# Side-chain replacements in a nanobody against a Pantoea cupin

The target was a cupin domain-containing protein from an unclassified Pantoea.

Target sequence: MANAELIPNKGSDKIEHKLVLQSGAAWNKQSYEAYLQGKPLISVMRMSLPPVTELPWHTHAIPNTAYVLSGQLTIENKNTGVTYRAKAGEAINETVNSAHRGYTSELGAELVFFTQELKVRSFQNLCLERNLNIRP

Starting nanobody, numbered sequentially along the chain: EVQLVESGGGLVQAGGSLRLFCAASGFTVSDYDIAWLRQAPGKRREWVALIDTRGRTYYADSVKDRFTISRDNAKNTVSLQMNSLKPEDTAIYFCARIRYPIYDLWGQGTQVTVSS

Folding the sequences together gives this model.
Amino acid sequence: MANAELIPNKGSDKIEHKLVLQSGAAWNKQSYEAYLQGKPLISVMRMSLPPVTELPWHTHAIPNTAYVLSGQLTIENKNTGVTYRAKAGEAINETVNSAHRGYTSELGAELVFFTQELKVRSFQNLCLERNLNIRP
Amino acid sequence: EVQLVESGGGLVQAGGSLRLFCAASGFTVSDYDIAWLRQAPGKRREWVALIDTRGRTYYADSVKDRFTISRDNAKNTVSLQMNSLKPEDTAIYFCARIRYPIYDLWGQGTQVTVSS
């Protein structure tokens, strides 16, 4: 699509819904603990991943969820080598406290990530981290 | 003023050792996952090692048991001890900060050359 204009929903003549994911555990059945206490910082990020793209190995302490809009996303655990593949219309809860990465096939992927973080730093530290564009 | 700066690269004989350093300024290194990556001529950049915010470490299979990543919080640095070096370890080595889900900050790289 060459244009970023709003697209009306033309395919529904009544309220429809589908539960895509509801879980207290990661894709590999690792149960999440409780919600951590602290000031929340929630992000929604849309990502377009080219074909045959590898994202960094990384860890995080707080659960993240990805929803696949198109293409395919594979998540891999570093220590076990086990993978999970999600395709369009599916969601994945990521593991916590273990190294993992995402990668794409020849199909690439369009994704939405939902992240929960905690603001554990002062306002001054947060300003220093904002994208090298720090304005008082 | 947020930056990473690598040092410690150079020429070494096969079987030798080198220690690389990654100095962070403008942020606290222990607040982020920090990775080492490398790029050999004509090849894609590849991941080498990761140290997470809790100090856990992870390695690519090709360097496991030969390389050790560590962090010095007092000096705000991450280092890579490279032992039993092989000619195929020849590359420009980069440290990178991860701000989920991408590498958002890179050093300039330091050349490691392993002669046979």

All structures and binding effects described here were predicted by computer rather than measured at the bench.

## Leucine 50 to isoleucine

The first round changed the binder's leucine 50 to isoleucine in CDR2, where it lay against target Trp57 and His58. Predicted affinity was far lower, so the starting design remained the parent. No reliable binding pose emerged. Isoleucine is just as hydrophobic but branches nearer the backbone, so shape probably mattered.

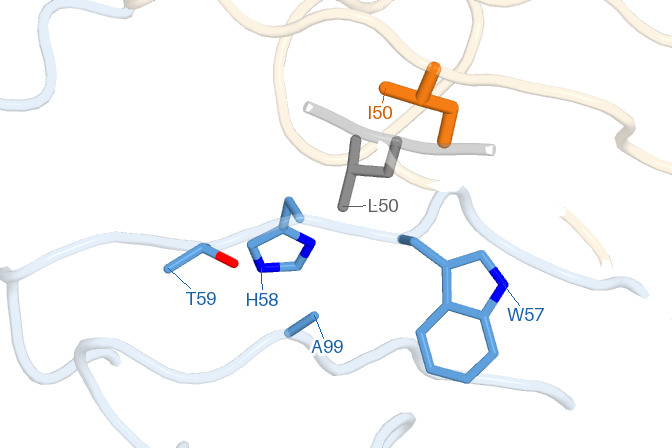
Leucine 50 to isoleucine near target Trp57 and His58, with the old side chain gray, the new one orange and target residues blue. These views use one predicted model apiece and draw its polar contacts as dashes; the text goes by what most predictions agree on, which may be fewer bonds.

## Tyrosine 32 to glutamine

In CDR1, tyrosine 32 to glutamine replaced a residue with no consistent target contact. Predicted affinity was higher, and this design became the parent. Gln32 made no lasting contact either. Binder Tyr100 gained target Leu55 but lost Asn64 and Thr115, while binder Ile98 lost target His58. The benefit may have been indirect, as these contacts did not readily explain it.

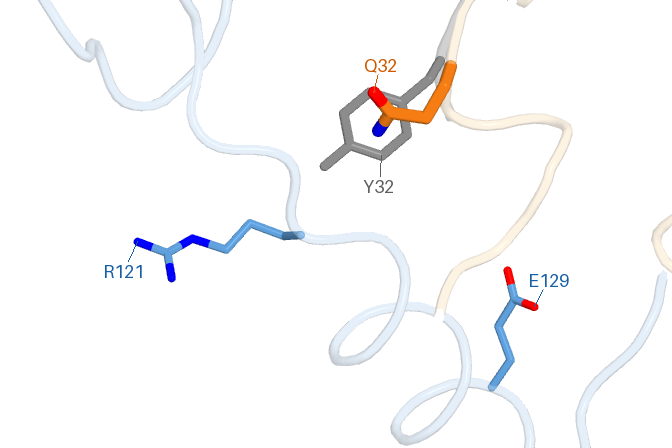
Tyrosine 32 to glutamine, with target Arg121 and Glu129.

## Aspartate 31 to arginine

Aspartate 31 to arginine altered another CDR1 residue without a regular partner on the target. The variant had lower predicted affinity and was dropped. Arg31 only grazed target Val120, which left the cause unclear, though the charge reversal may have contributed.

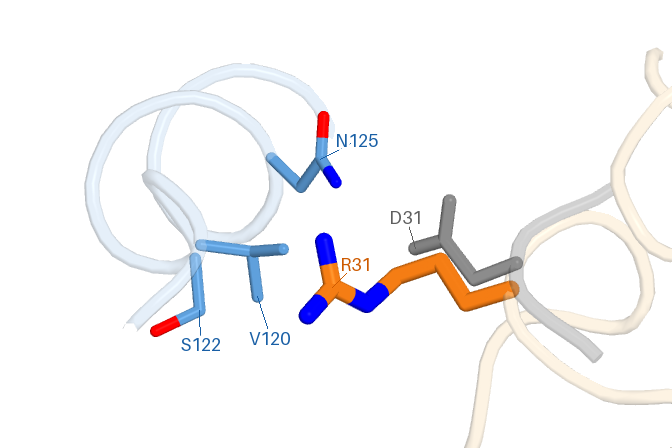
Aspartate 31 to arginine, with target Val120, Ser122 and Asn125.

## Aspartate 33 to tryptophan

Aspartate 33 to tryptophan replaced a CDR1 residue that hydrogen-bonded to both the backbone and side chain of target Thr59. Predicted affinity fell sharply, and the parent was kept. The binder could not be placed with confidence, perhaps because the bulky indole crowded this loop and could not accept those bonds.

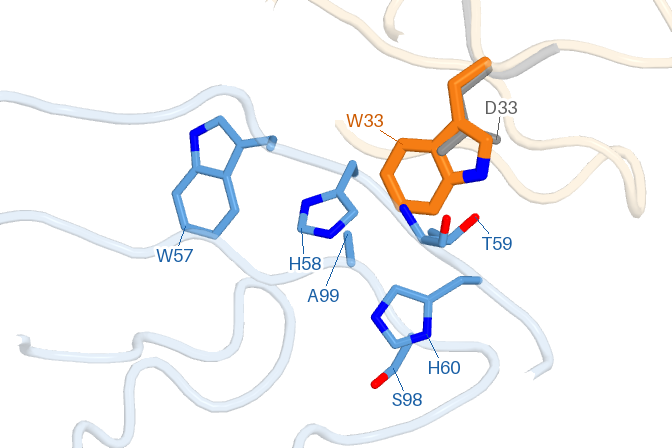
Aspartate 33 to tryptophan, overlaid on the parent's pose near target His58, Thr59 and His60.

## Tyrosine 100 to arginine

In CDR3, tyrosine 100 to arginine removed a ring resting on target Leu55, His58 and Phe113. With far lower predicted affinity, it was discarded. The pose was uncertain, but a charged group was probably costly to bury among these largely nonpolar neighbors.

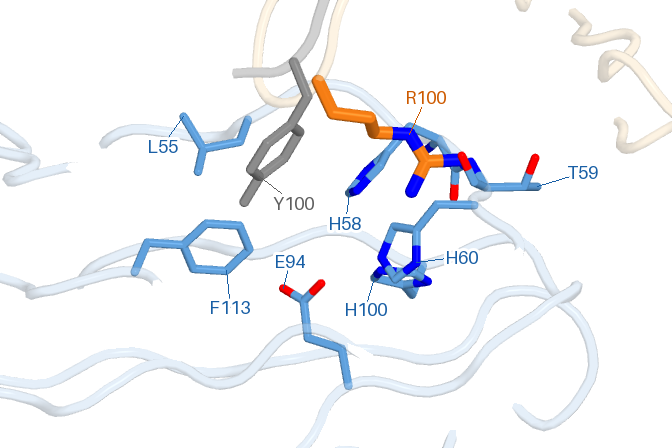
Tyrosine 100 to arginine, overlaid on the parent's pose near target Leu55, His58 and Phe113.

## Isoleucine 98 to valine and tyrosine 100 to phenylalanine

This round paired isoleucine 98 to valine with tyrosine 100 to phenylalanine. The former residue had touched target Pro56, and the latter target Leu55, His58 and Phe113. Predicted affinity rose, and both replacements were carried forward.

Val98 only brushed target Pro56, Trp57 and His58, while Phe100 kept those ring contacts and added target Met47. A ring without a hydroxyl may have suited this greasy patch, but neither replacement was tested alone.

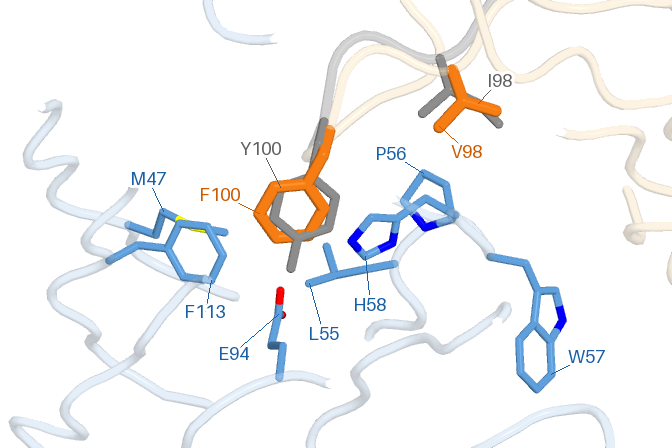
Isoleucine 98 to valine and tyrosine 100 to phenylalanine, with target Met47, Leu55, Pro56, His58 and Phe113.

## Proline 101 to tyrosine

Proline 101 to tyrosine enlarged a CDR3 residue that sat against target Met45 and Met47. Predicted affinity was essentially unchanged, and proline stayed. Tyr101 touched target Met47, His58, Glu94 and Phe113 and hydrogen-bonded to Asn64 and Glu94. However, binder Phe100 traded target Met47, Leu55 and His58 for Met45, so gains and losses may have cancelled.

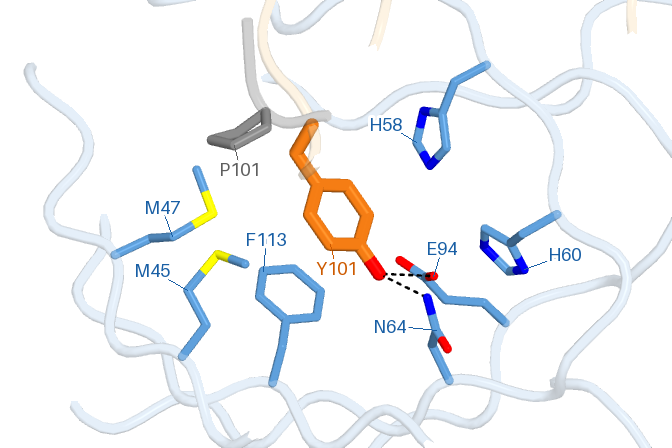
Proline 101 to tyrosine, with target Met45, Met47, Asn64 and Glu94.

## Aspartate 33 to glutamine

Aspartate 33 to glutamine revisited the CDR1 residue bonded to target Thr59. Higher predicted affinity made this the new parent. Gln33 kept the bond to that backbone and lay against target His58 and Thr59, while binder Asp52 took over bonding to the threonine's side chain. The longer, neutral amide probably added packing while preserving a polar anchor.

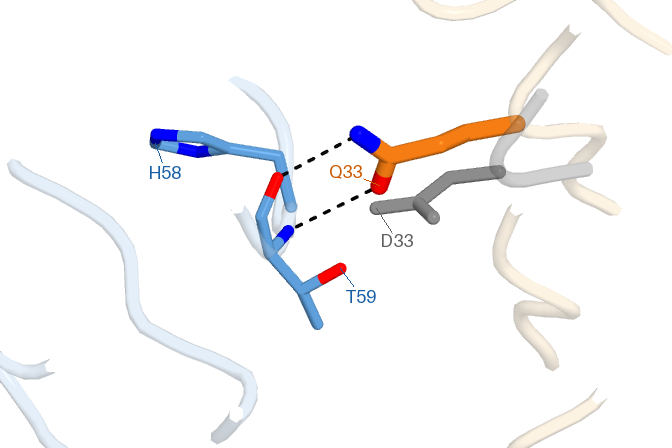
Aspartate 33 to glutamine, with target His58 and Thr59.

## Glutamine 33 to leucine and valine 98 to isoleucine

Glutamine 33 to leucine came together with valine 98 to isoleucine. The glutamine had engaged target His58 and Thr59, and the valine had skimmed target Pro56 through His58. Predicted affinity was much lower, and neither was kept. No dependable pose was found. Leucine's side chain cannot hydrogen-bond, a plausible cause since earlier parents tolerated Ile98, though the effects were not separated.

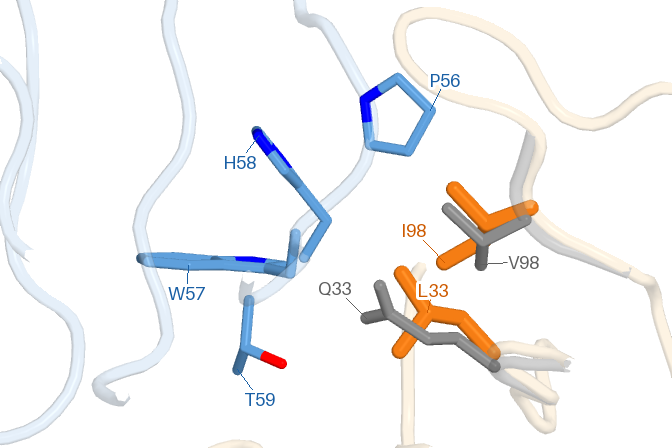
Glutamine 33 to leucine and valine 98 to isoleucine, overlaid on the parent's pose near target Pro56 through Thr59.

## Leucine 50 to isoleucine and proline 101 to valine

This round combined leucine 50 to isoleucine, beside target Trp57 and His58, with proline 101 to valine, beside target Met45 and Met47. The pair gave far lower predicted affinity and was rejected.

In a shifted pose, Ile50 scarcely reached leucine's partners. Val101 met target Met47, His58 and Phe113, while binder Phe100 lost target Met47, Leu55 and His58. Isoleucine had already been costly alone, so valine's share was unclear.

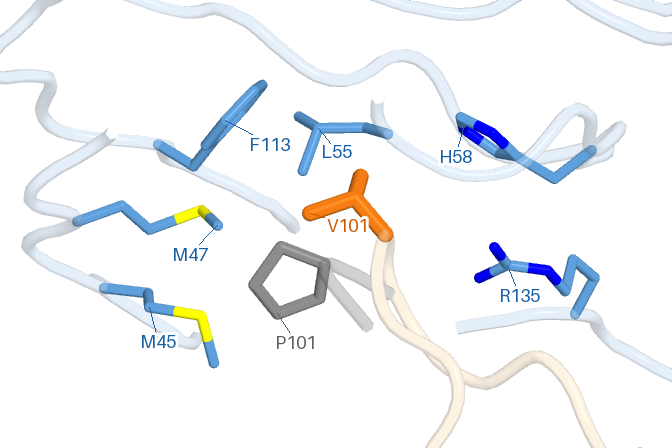
Proline 101 to valine, with target Met45, Met47, His58 and Phe113.

## Tyrosine 59 to phenylalanine

Tyrosine 59 to phenylalanine changed a CDR2 residue whose backbone hydrogen-bonded to target Lys78. Predicted affinity held about level, and the parent was retained. The bond persisted, suggesting that the missing hydroxyl had contributed little.

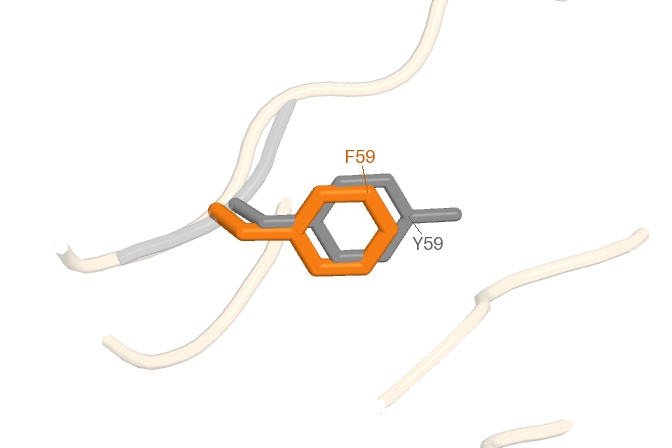
Tyrosine 59 to phenylalanine, with no target residue near enough to show.

## Tyrosine 58 to glutamate

Tyrosine 58 to glutamate replaced a CDR2 ring spanning target Thr59, Lys78, Asn79, Ser98 and Ala99. Predicted affinity was lower, so tyrosine stayed. The pose moved, with Glu58 touching target Lys78 and Ala99 and hydrogen-bonding to Asn79. That bond apparently did not repay the loss of broad packing.

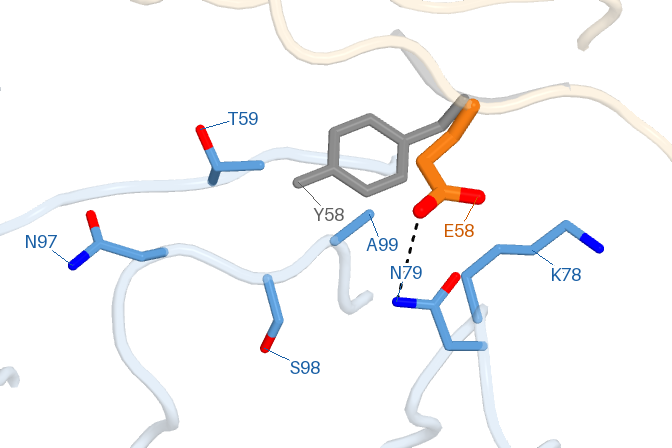
Tyrosine 58 to glutamate, with target Lys78, Asn79 and Ala99.

## Tyrosine 58 to methionine

Tyrosine 58 to methionine exchanged the same loop-spanning ring for a flexible, nonpolar chain. Predicted affinity dropped steeply, and the parent stood. Met58 retained only target Ala99, and binder Leu50 lost target Trp57. Hydrophobicity alone seemed a poor substitute for a wide, flat ring.

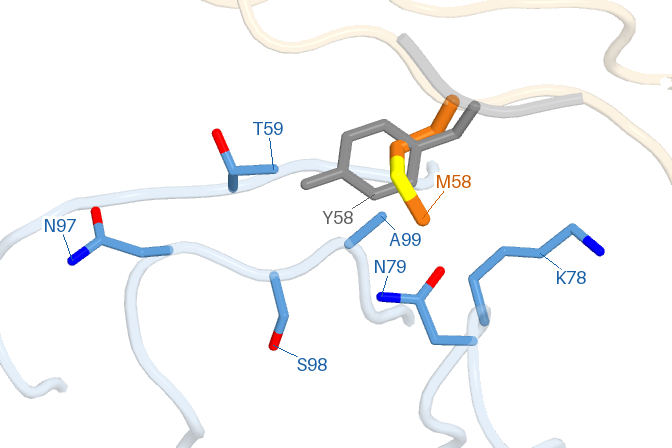
Tyrosine 58 to methionine, with target Thr59, Lys78 and Ala99.

## Phenylalanine 100 to leucine

Phenylalanine 100 to leucine shrank the CDR3 residue nestled against target Met47, Leu55, His58 and Phe113. Lower predicted affinity ruled it out. Of those partners Leu100 kept only His58, and binder Tyr58 lost target Lys78. Leucine was probably too small to cover the patch.

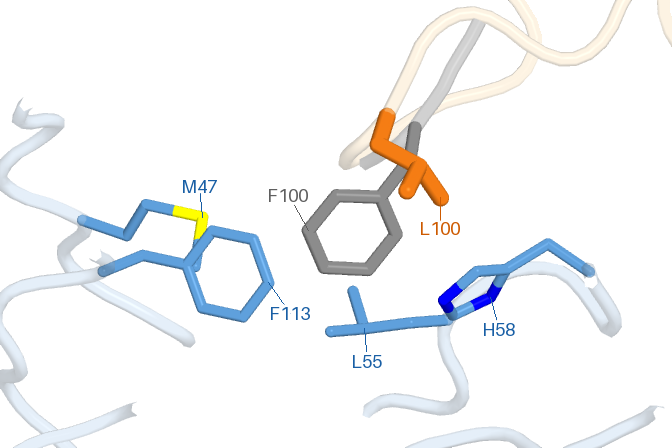
Phenylalanine 100 to leucine, with target Met47, Leu55, His58 and Phe113.

## Aspartate 52 to histidine

In CDR2, aspartate 52 to histidine replaced a side chain that touched and hydrogen-bonded to target Thr59. Predicted affinity was far lower, and aspartate remained. The model gave no trustworthy pose, though the larger ring may have been unable to reproduce that bond's geometry.

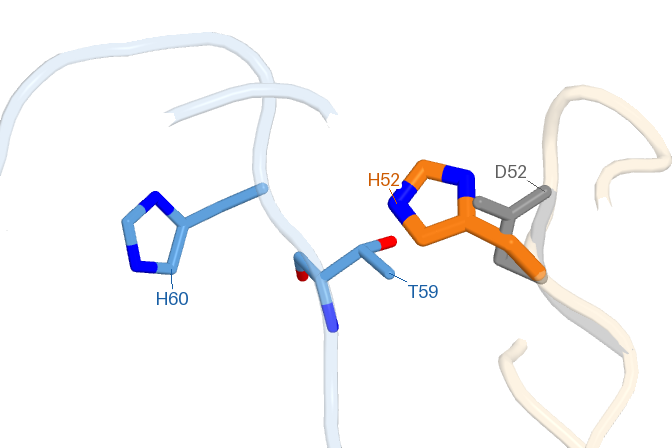
Aspartate 52 to histidine, overlaid on the parent's pose near target Thr59 and His60.

## Tyrosine 103 to leucine

Tyrosine 103 to leucine removed a CDR3 ring lying against target Pro56. The variant was set aside with much lower predicted affinity. Its placement on the target was unresolved. Aromatic faces pack favorably against proline, an interaction that leucine probably could not match.

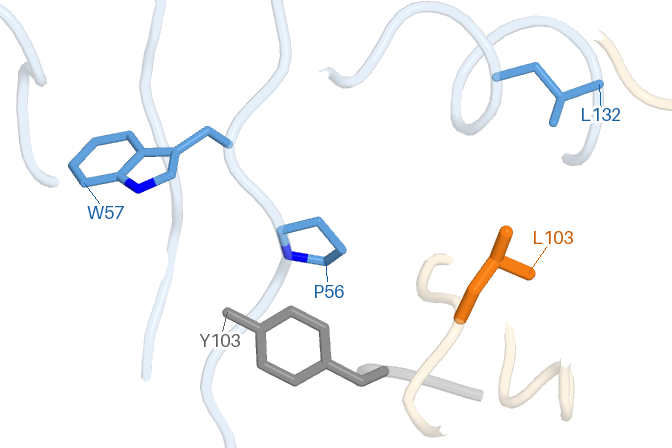
Tyrosine 103 to leucine, with target Pro56, Trp57 and Leu132.

## Proline 101 to leucine and tyrosine 103 to phenylalanine

Proline 101 to leucine accompanied tyrosine 103 to phenylalanine. The proline had touched target Met45 and Met47, and the tyrosine target Pro56. Predicted affinity fell far below the parent's, and both were dropped.

The pose shifted, although Phe103 still met target Pro56. Leu101 contacted target Met47, His58 and Phe113, while binder Phe100 lost target Met47, Leu55 and His58. Losing proline's rigidity may have reshaped CDR3, but the missing tyrosine hydroxyl could also have mattered.

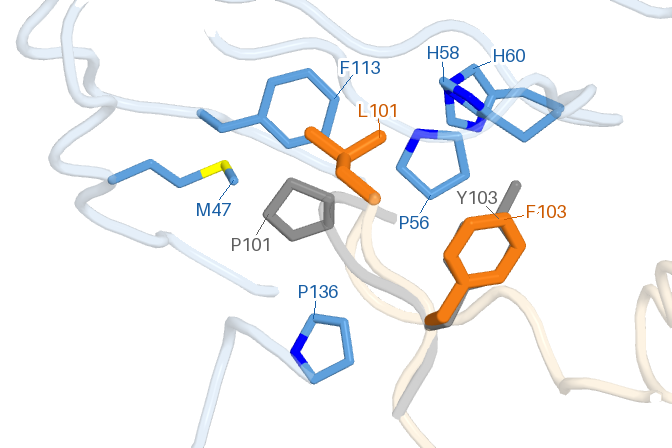
Proline 101 to leucine and tyrosine 103 to phenylalanine, with the parent overlaid on the new pose near target Met47, Pro56 and Phe113.

## Glutamine 33 to histidine

Glutamine 33 to histidine replaced the CDR1 amide set against target His58 and Thr59. Predicted affinity was far lower, so glutamine stayed. His33 still bonded to the backbone of target Thr59, but its packing was gone and the binder adopted a different pose. A rigid ring probably could not satisfy the bond and the fit together.

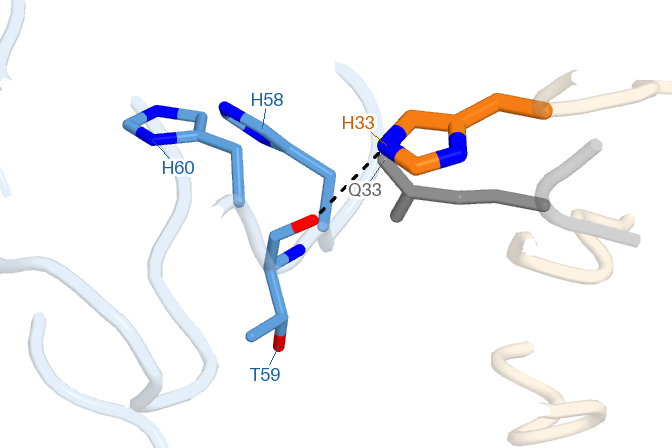
Glutamine 33 to histidine, with target His58, Thr59 and His60.

## The design with Gln32, Gln33, Val98 and Phe100

The best design carried tyrosine 32 to glutamine, aspartate 33 to glutamine, isoleucine 98 to valine and tyrosine 100 to phenylalanine. Its predicted affinity was far higher than the starting nanobody's, and its interface was modelled with confidence.

Final sequence: EVQLVESGGGLVQAGGSLRLFCAASGFTVSDQQIAWLRQAPGKRREWVALIDTRGRTYYADSVKDRFTISRDNAKNTVSLQMNSLKPEDTAIYFCARVRFPIYDLWGQGTQVTVSS

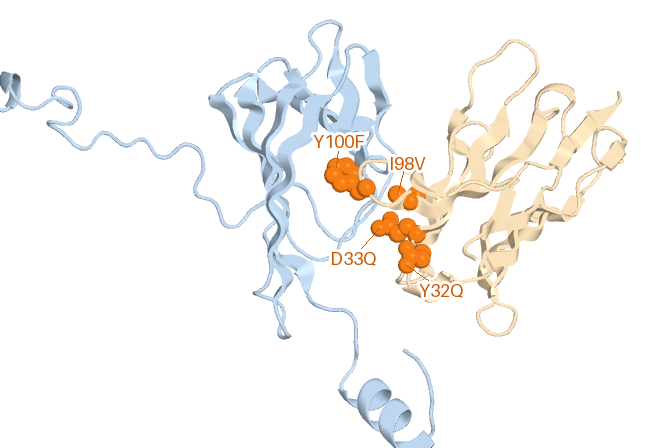
The whole final complex, with the target pale blue, the binder pale orange and the replaced side chains as orange spheres.

The predictions favored a binder fitted closely around the target's loop from Pro56 to Thr59. Target Thr59 was best served by the hydrogen-bonding side chains of binder Gln33 and Asp52, target Trp57 and His58 by binder Leu50, and target Pro56 by the ring of binder Tyr103. Binder Tyr58 bridged neighboring loops, while Phe100 and Pro101 covered the hydrophobic strand surface formed by target Met45, Met47, Leu55 and Phe113. Binder Trp47, Arg56 and Asp61, the last salt-bridged to target Lys78, also made contacts but were never varied. Gln32 helped without steadily touching the target.

In the binder, the predictions disfavored rings at 33 or 52, isoleucine at 50, arginine at 31, and loss of the aromatic ring at 58, 100 or 103. They also supported keeping Pro101, since every variant without it lost much of Phe100's original packing and none had higher predicted affinity.